# Changing an antibody Fv against the viral A-type inclusion protein of Leadbetterella byssophila

Target sequence: MKFLVWALSAFLFLSCASSNSETEELYNALVKGHDEVMPKSMAISSIRESMMKAVENAPEEKKNQALDISTRLLKAEDKMNTWMVEFGDAINGKEEDKLASYKKLHEEITQLKEDTETAIADAKALTAEFQ

Starting heavy (HC) and light (LC) variable domains, each numbered sequentially: VH: EVQLQESGPSLVKPSQTLSLTCSVTGDSVTSDFWSWIRKFPGNKLEYMGYINDEGDTKYHPSLKSRISITRDTSKNQHYLQLSSVTTEDTATYYCANFPGDYWGEGTLVTVSA VL: DIVLTQSPATLSVTPGDSVSLSCRASQSVYPFLHWYQQKSHESPRLLIKYINIRASGIPSRFSGSGSGTDFTLSINSVETEDFGMYFCQQIMSFPLTFGGGTKLEIK

Folding the sequences together gives this model.
Amino acid sequence: MKFLVWALSAFLFLSCASSNSETEELYNALVKGHDEVMPKSMAISSIRESMMKAVENAPEEKKNQALDISTRLLKAEDKMNTWMVEFGDAINGKEEDKLASYKKLHEEITQLKEDTETAIADAKALTAEFQ
Amino acid sequence: EVQLQESGPSLVKPSQTLSLTCSVTGDSVTSDFWSWIRKFPGNKLEYMGYINDEGDTKYHPSLKSRISITRDTSKNQHYLQLSSVTTEDTATYYCANFPGDYWGEGTLVTVSA
Amino acid sequence: DIVLTQSPATLSVTPGDSVSLSCRASQSVYPFLHWYQQKSHESPRLLIKYINIRASGIPSRFSGSGSGTDFTLSINSVETEDFGMYFCQQIMSFPLTFGGGTKLEIK
């Protein structure tokens, strides 16, 4: 009886400590994710403007390609703004919800970094064709 | 340890171009995001702009027509150029990383006839 | 542009006092707010990032709190090396902006 209760208590403590530690690690990863993506996201408007100017007199197929890339750039910029608001909401949320919220936000910022970088690279490549 | 040091003229005449250099040691100008910030007389701070790890820039809207931030990866330096200066551009100029863990010592630039 | 209003402009205290410095944003910036210290003849030093995370090497007497538009930097038992200027900065939206500063001075 005493050994079983002790083992259950120890297991619950380890589970709780691991969950809290994982939540703190995820929080720090979210902060790092913001610091990595935000300076790229803030440059989107200038990158998009340069691309749209570069293709102004280009063949129609290239103008359509630029419009597609522009849509991806604008979506990435909007997702960054939404992600930042959701991060603030998650920090203010219930403690029992934080681990799940932070995991979701971590997946989102990881994908957003890739989407942002890819859209920027495509925009720069198209711009370079007409410089 | 990352260290930043500003260098350039301490006196610039109105209408000229202010040119400053930030020298970086302990990191690469291609591995972080490098900012220019200035502090006016009266302790007002202004975030002027940055250059990111891919060479892209973003500038304060009030400076957009006059500012250029560039880098030279071979010298591990980044640069500020501010054209058409007036006495209102008199300030202490700092380089820093984003999000602001490392700052240079700052350099006072006076714009005076 | 997001305006950060710091108050008071000057705070005169005796070493050992505990103080709170206020930063109010014109719109929500939570949690994208930082605090800097700048002593006389020195560069700004990052104290607190993301409202309440102490930067590396910052003593535990410094803490941050707040939500929405109202933010506070607290210094528990001010030491003589703490006198100087304190600035808040928002990194929610470009242009990135600083508050006007609070001067912490010896009474």
């Amino acid at each position: 009886m005493k050994f079983l209760v002790w083992a259950l208590s120890a297991f619950l403590f380890l589970s709780c400590a691991s969950s809290n530690s994982e939540t703190e690690e995820l929080y720090n990863a979210l902060v790092k994710g913001h610091d990595e993506v935000m300076p790229k996201s803030m440059a989107i408007s200038s990158i998009r403007e340069s691309m749209m100017k570069a293709v102004e007199n280009a063949p129609e197929e290239k103008k359509n390609q630029a419009l597609d890339i522009s849509t991806r750039l604008l979506k990435a910029e909007d997702k960054m703004n939404t992600w930042m608001v959701e991060f603030g909401d998650a920090i203010n949320g219930k403690e029992e919800d934080k681990l799940a919220s932070y995991k979701k936000l971590h997946e989102e910022i990881t994908q957003l970094k890739e989407d942002t970088e890819t859209a920027i690279a495509d925009a720069k490549a198209l711009t370079a064709e007409f410089q | 340890e990352v260290q930043l040091q500003e260098s350039g003229p301490s006196l610039v005449k109105p209408s000229q171009t202010l040119s400053l250099t930030c020298s970086v040691t302990g990191d690469s100008v291609t591995s972080d995001f490098w900012s220019w910030i200035r502090k006016f007389p009266g302790n007002k701070l202004e975030y002027m702009g940055y250059i990111n790890d891919e060479g892209d820039t973003k500038y304060h809207p009030s400076l957009k027509s006059r500012i250029s931030i560039t880098r030279d990866t071979s010298k591990n330096q980044h640069y500020l150029q501010l054209s058409s200066v007036t006495t209102e551009d008199t300030a202490t100029y700092y380089c820093a990383n984003f999000p602001g863990d490392y700052w240079g010592e700052g350099t006072l630039v006076t714009v005076s006839a | 542009d997001i305006v950060l209003t710091q108050s008071p402009a000057t705070l005169s205290v005796t070493p050992g006092d505990s103080v709170s410095l206020s930063c109010r944003a014109s719109q929500s910036v939570y949690p994208f707010l930082h605090w800097y210290q700048q002593k006389s003849h020195e560069s700004p030093r990052l104290l607190i990032k993301y409202i309440n995370i102490r930067a590396s090497g910052i003593p535990s007497r410094f803490s941050g709190s707040g939500s929405g538009t109202d933010f506070t930097l607290s210094i528990n038992s001010v030491e003589t090396e703490d006198f100087g200027m304190y600035f808040c900065q928002q990194i929610m939206s470009f242009p990135l902006t600083f508050g006007g500063g609070t001067k912490l001075e010896i009474k």

Every structure and every effect on binding described here comes from computation, not from experiment.

## HC Glu54→Ser

The modelled complex with HC Glu54→Ser is likely far looser than with the reference, meaning the best design so far, here the starting Fv. In CDR-H2, Glu54 forms a salt bridge with target Lys40 and a backbone hydrogen bond to target Lys124, though it also lies near the like charge of target Glu117. The mutant cannot be placed reliably on the target. Losing an acid between these lysines may cost more than relieving the repulsion gains.

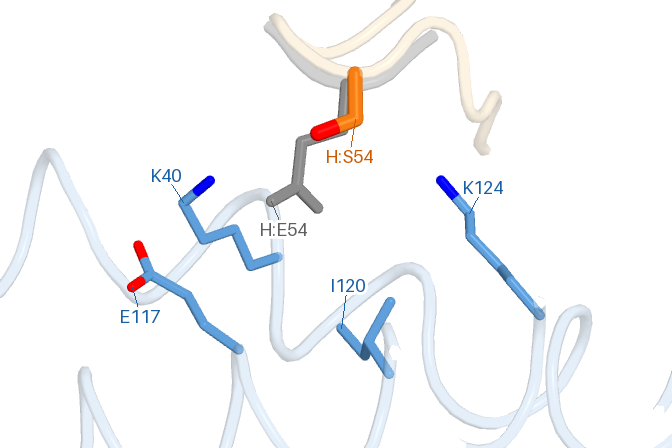
HC Glu54→Ser laid onto the earlier design's pose, with the old side chain gray, the new one orange, and target Lys40, Glu117, Ile120 and Lys124 blue. The close-ups each come from a single predicted structure, whose polar contacts are dashed; the text counts only contacts that most of the models share.

## LC Leu96→Glu

Relative to the reference, LC Leu96→Glu is predicted to bind much worse. Leu96 in CDR-L3 only grazes target Met42, and the mutant has no dependable binding mode. So faint a contact explains little, although a charge may be unwelcome in these nonpolar surroundings.

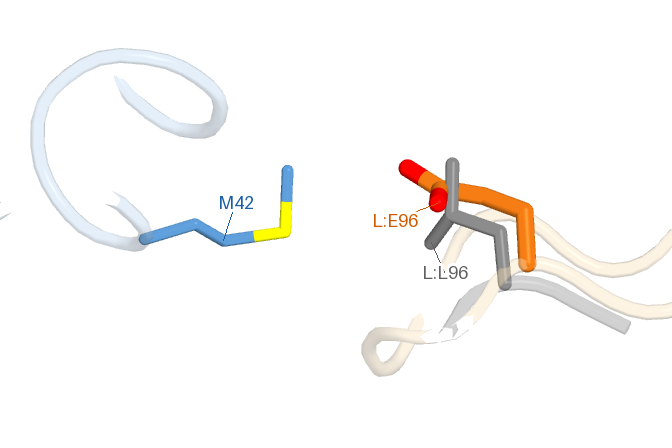
LC Leu96→Glu beside target Met42.

## HC Phe98→Trp

Predicted affinity improves with HC Phe98→Trp. In CDR-H3, phenylalanine rests against target Asp35 and Pro39. Tryptophan keeps Pro39, reaches Met38 and Met42, and hydrogen-bonds to the backbone of Asp35. Its larger ring and NH donor seem well suited to this helical surface.

Elsewhere, HC Phe33 loses touch with target Glu36, and HC Asp53 and Glu54 lose their salt bridges to target Lys40, so those links appear dispensable in this setting. The mutant becomes the reference.

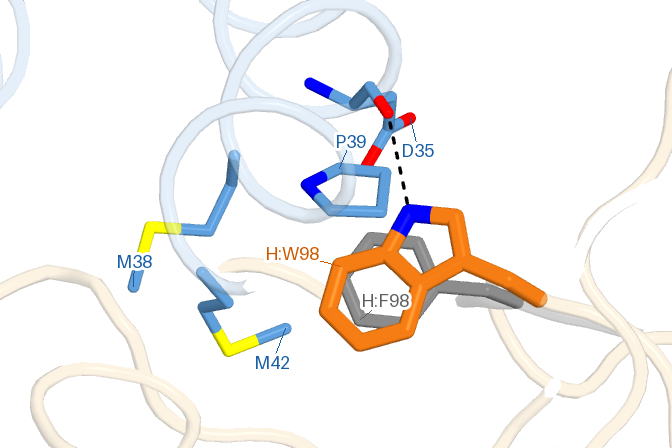
HC Phe98→Trp with target Asp35, Met38, Pro39 and Met42.

## HC Trp98→Tyr

When HC Trp98→Tyr is introduced, the modelled complex is weaker. Tyrosine touches target Asp35 and Pro39, as phenylalanine did, but misses both methionines and the backbone hydrogen bond. A hydroxyl on a single ring apparently cannot stand in for the indole, and Trp98 stays.

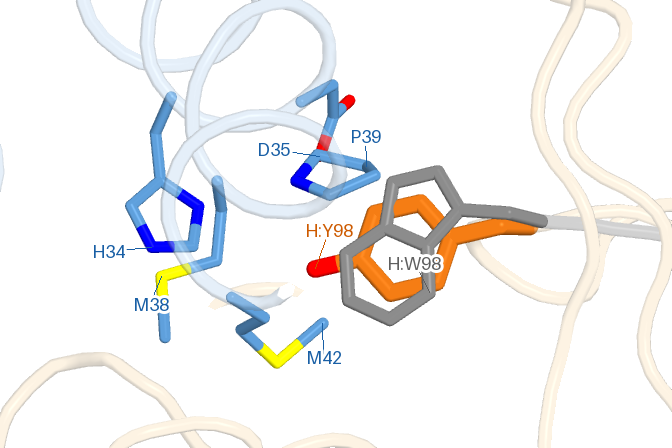
HC Trp98→Tyr with target His34, Asp35, Met38, Pro39 and Met42.

## LC Phe32→Trp

The LC Phe32→Trp mutant, set against the reference, is a weaker predicted binder. Phe32 in CDR-L1 lies against target His34, Met84 and Phe87. Tryptophan keeps these, adds Trp83 and hydrogen-bonds to the Met84 backbone, while LC Pro31 picks up target Gly88.

However, LC Tyr50 loses its hydrogen bond to target His34 and its packing against His34 and Asp35. The bulkier ring probably gains contacts at the expense of a more valuable neighbor. Phe32 is retained.

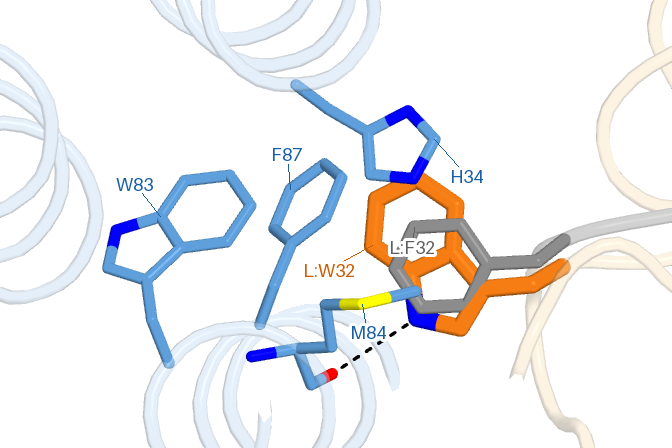
LC Phe32→Trp with target His34, Trp83, Met84 and Phe87.

## LC Tyr50→His

For LC Tyr50→His, the computed verdict is a large loss. This CDR-L2 tyrosine contacts target Val31, His34 and Asp35, hydrogen-bonding to the latter pair. Histidine keeps only the Val31 contact and the bond to Asp35, and LC Tyr30 slips away from target Gly88. The shorter side chain seems unable to span the site, so Tyr50 stays.

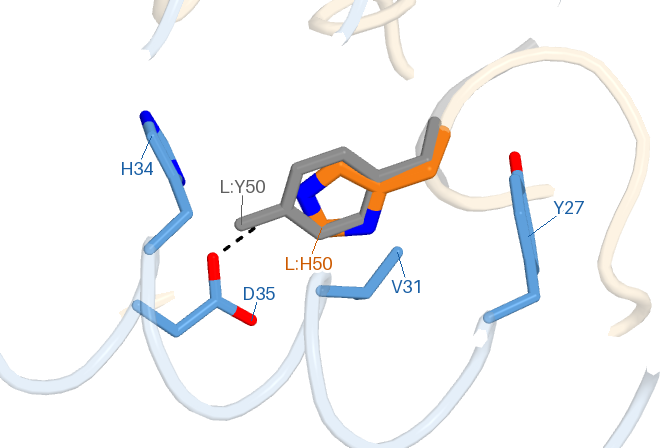
LC Tyr50→His with target Tyr27, Val31, His34 and Asp35.

## HC Trp98→Ser / LC Tyr30→Trp / LC Phe32→Tyr

The complex bearing HC Trp98→Ser / LC Tyr30→Trp / LC Phe32→Tyr is expected to be much looser than with the reference. No trustworthy model of it emerges. Serine removes the indole that covers target Met38, Pro39 and Met42. The CDR-L1 changes enlarge Tyr30, which lies on target Gly88, Ile91 and Asn92, and add a hydroxyl to Phe32, near target Met84 and Phe87. Any of them could contribute, and none is kept.

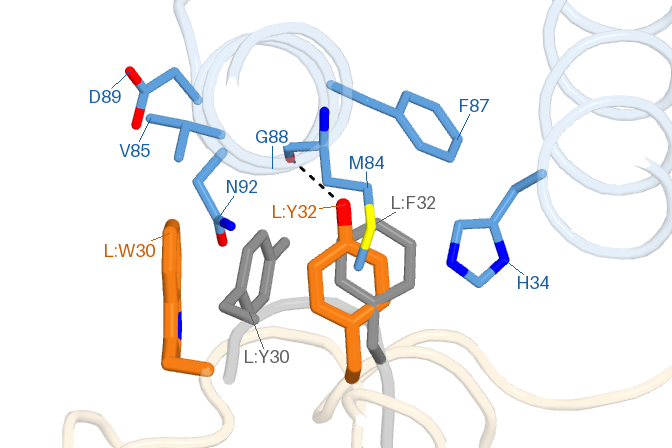
LC Phe32→Tyr and LC Tyr30→Trp with target His34, Met84, Val85, Phe87, Gly88, Asp89 and Asn92.

## HC Trp98→Asn

Relative to the reference, HC Trp98→Asn is predicted to bind worse. Asparagine merely brushes target Asp35 and Pro39. Although it can donate hydrogen bonds, it reproduces neither tryptophan's backbone bond nor its packing, suggesting that size and reach matter here. The reference is unchanged.

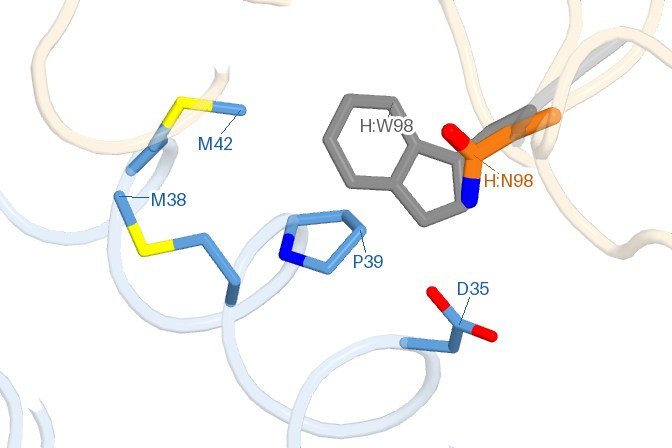
HC Trp98→Asn with target Asp35, Met38, Pro39 and Met42.

## HC Phe33→Tyr

Expected affinity rises with HC Phe33→Tyr. Both rings sit in CDR-H1 against target Pro39 and Lys40, and no new hydrogen bond appears, so the contacts do not explain the gain. Tyr33 is carried forward in the new reference.

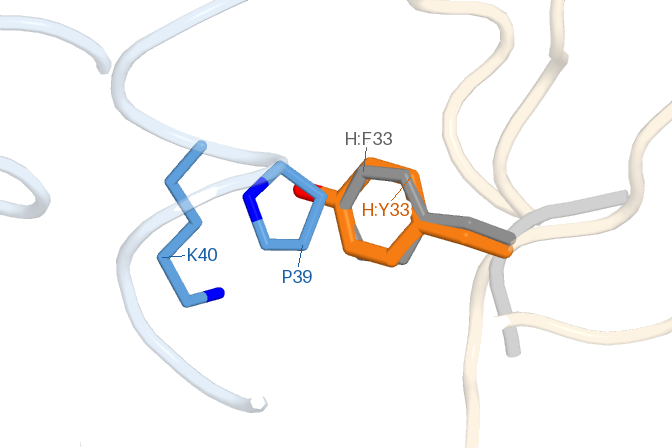
HC Phe33→Tyr with target Pro39 and Lys40.

## LC Tyr50→His in the HC Tyr33 background

When LC Tyr50→His is introduced into this reference, the predicted complex is weaker, though the drop is less severe than before. Histidine contacts target Val31 and Asp35 and keeps the hydrogen bond to Asp35, but again loses His34. A new backbone hydrogen bond from LC Ile91 to target His34 may partly compensate. Tyr50 remains.

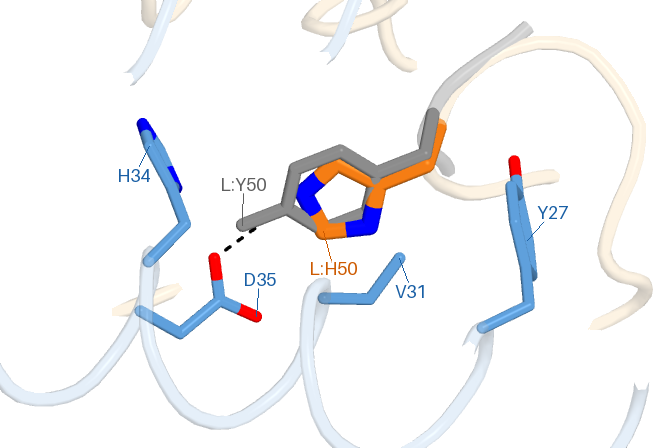
LC Tyr50→His with target Tyr27, Val31, His34 and Asp35.

## LC Tyr50→Asn

The LC Tyr50→Asn mutant is predicted to be a far weaker binder than the reference and is set aside. Its position on the target is too uncertain to read contacts from. Together with histidine, it suggests that polarity alone is insufficient: tyrosine's long aromatic side chain covers target Val31 while delivering a hydroxyl to His34 and Asp35.

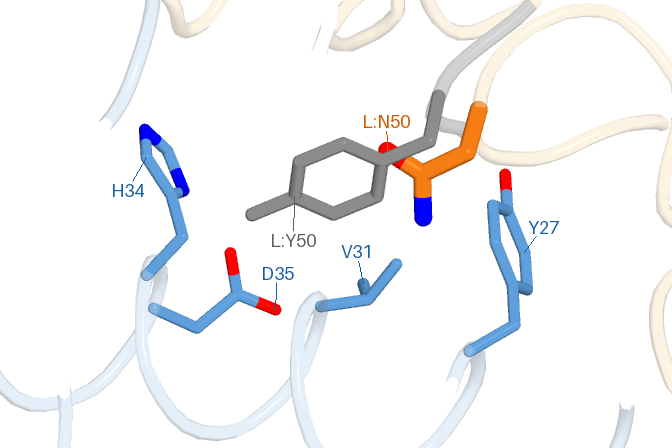
LC Tyr50→Asn with target Tyr27, Val31, His34 and Asp35.

## HC Tyr50→Phe / LC Pro31→Leu / LC Met92→Phe

For HC Tyr50→Phe / LC Pro31→Leu / LC Met92→Phe, the computed verdict is a gain. In CDR-H2, Phe50 gives up tyrosine's hydrogen bonds to the backbone of target Pro39 and Ala43, but still packs against Pro39 and Met42 and now against Ala43. In CDR-L1, Leu31 keeps proline's contacts with target Phe87 and Ile91. In CDR-L3, Phe92 extends from target Met84 to Val85. LC Tyr30 also shifts, gaining target Val85 and losing Ile91.

Better nonpolar coverage is a plausible cause, but no single change can be credited. All three enter the reference.

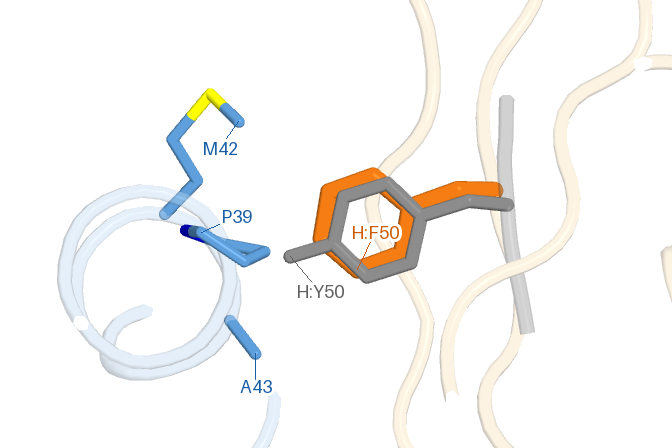
HC Tyr50→Phe with target Pro39, Met42 and Ala43.

## HC Asp56→Gly / LC Leu31→Tyr / LC Ile53→Pro

The complex with HC Asp56→Gly / LC Leu31→Tyr / LC Ile53→Pro is predicted to be far looser than with the reference. The mutant finds no convincing placement. Glycine removes a CDR-H2 side chain that touches target Ile47 and forms a salt bridge with Lys124. Tyrosine may crowd target Phe87 and Ile91, and proline may distort CDR-L2 where Ile53 meets target Tyr27 and Val31. These effects cannot be separated, and the changes are dropped.

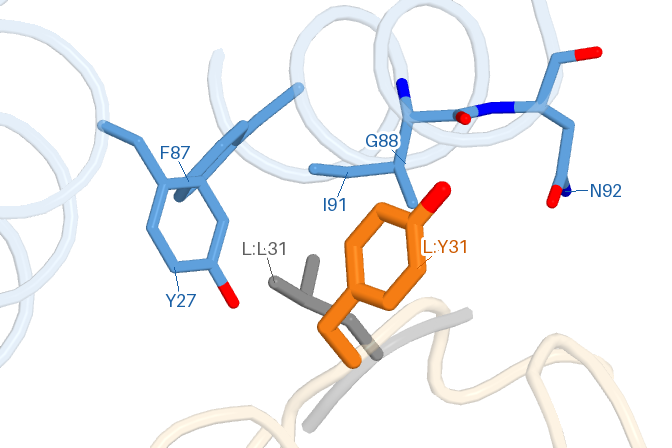
LC Leu31→Tyr laid onto the earlier design's pose, with target Tyr27, Phe87, Gly88, Ile91 and Asn92.

## HC Phe50→Val / LC Tyr30→His / LC Phe94→Tyr

Relative to the reference, HC Phe50→Val / LC Tyr30→His / LC Phe94→Tyr is expected to bind worse. Val50 loses target Pro39 and Ala43 and scarcely reaches Met42. His30 keeps target Val85 but loses Gly88, while Tyr94 in CDR-L3 contacts target Met42 as phenylalanine did. Reduced packing may explain the decline, though no change is isolated. The reference stands.

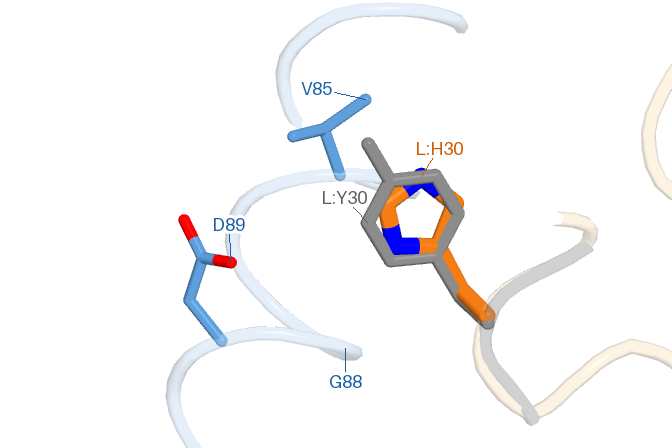
LC Tyr30→His with target Val85, Gly88 and Asp89.

## The resulting design

The best design carries HC Phe33→Tyr / HC Tyr50→Phe / HC Phe98→Trp / LC Pro31→Leu / LC Met92→Phe. It is predicted to bind far better than the starting Fv, with a confidently modelled interface.

Final sequences: VH: EVQLQESGPSLVKPSQTLSLTCSVTGDSVTSDYWSWIRKFPGNKLEYMGFINDEGDTKYHPSLKSRISITRDTSKNQHYLQLSSVTTEDTATYYCANWPGDYWGEGTLVTVSA VL: DIVLTQSPATLSVTPGDSVSLSCRASQSVYLFLHWYQQKSHESPRLLIKYINIRASGIPSRFSGSGSGTDFTLSINSVETEDFGMYFCQQIFSFPLTFGGGTKLEIK

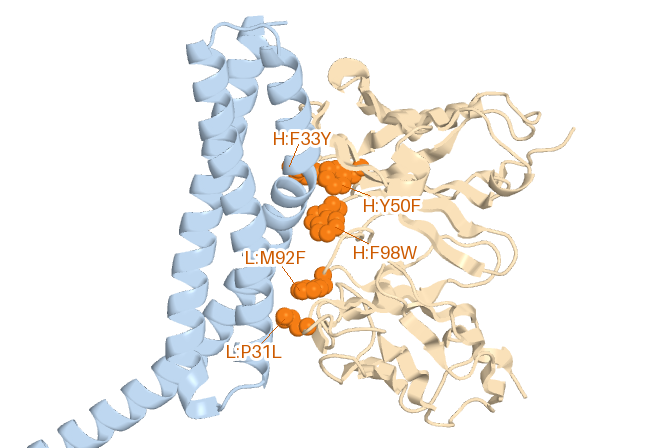
The whole final complex, with the target pale blue, the binder pale orange and side chains that differ from the start as orange spheres.

## What this target wants from a binder

The predictions favor aromatic coverage of the target's helical surface from Val31 to Ala43. The clearest preferences are HC Trp98, which covers target Met38, Pro39 and Met42 and bonds to the Asp35 backbone, and LC Tyr50, which bonds to target His34 and Asp35. Tyrosine is preferred to phenylalanine at HC 33.

The best model also places HC Phe50 and LC Phe94 on target Met42, and LC Tyr30, Leu31, Phe32 and Phe92 over the largely nonpolar stretch from target Met84 to Ile91. Charge pairing completes the site: HC Glu54 and Asp56 meet target Lys124, and framework HC Lys64 meets target Glu49.

The predictions argue against smaller residues at HC 98 or LC 50, serine at HC 54, glutamate at LC 96, and tryptophan at LC 32, where added bulk appears to disturb LC Tyr50.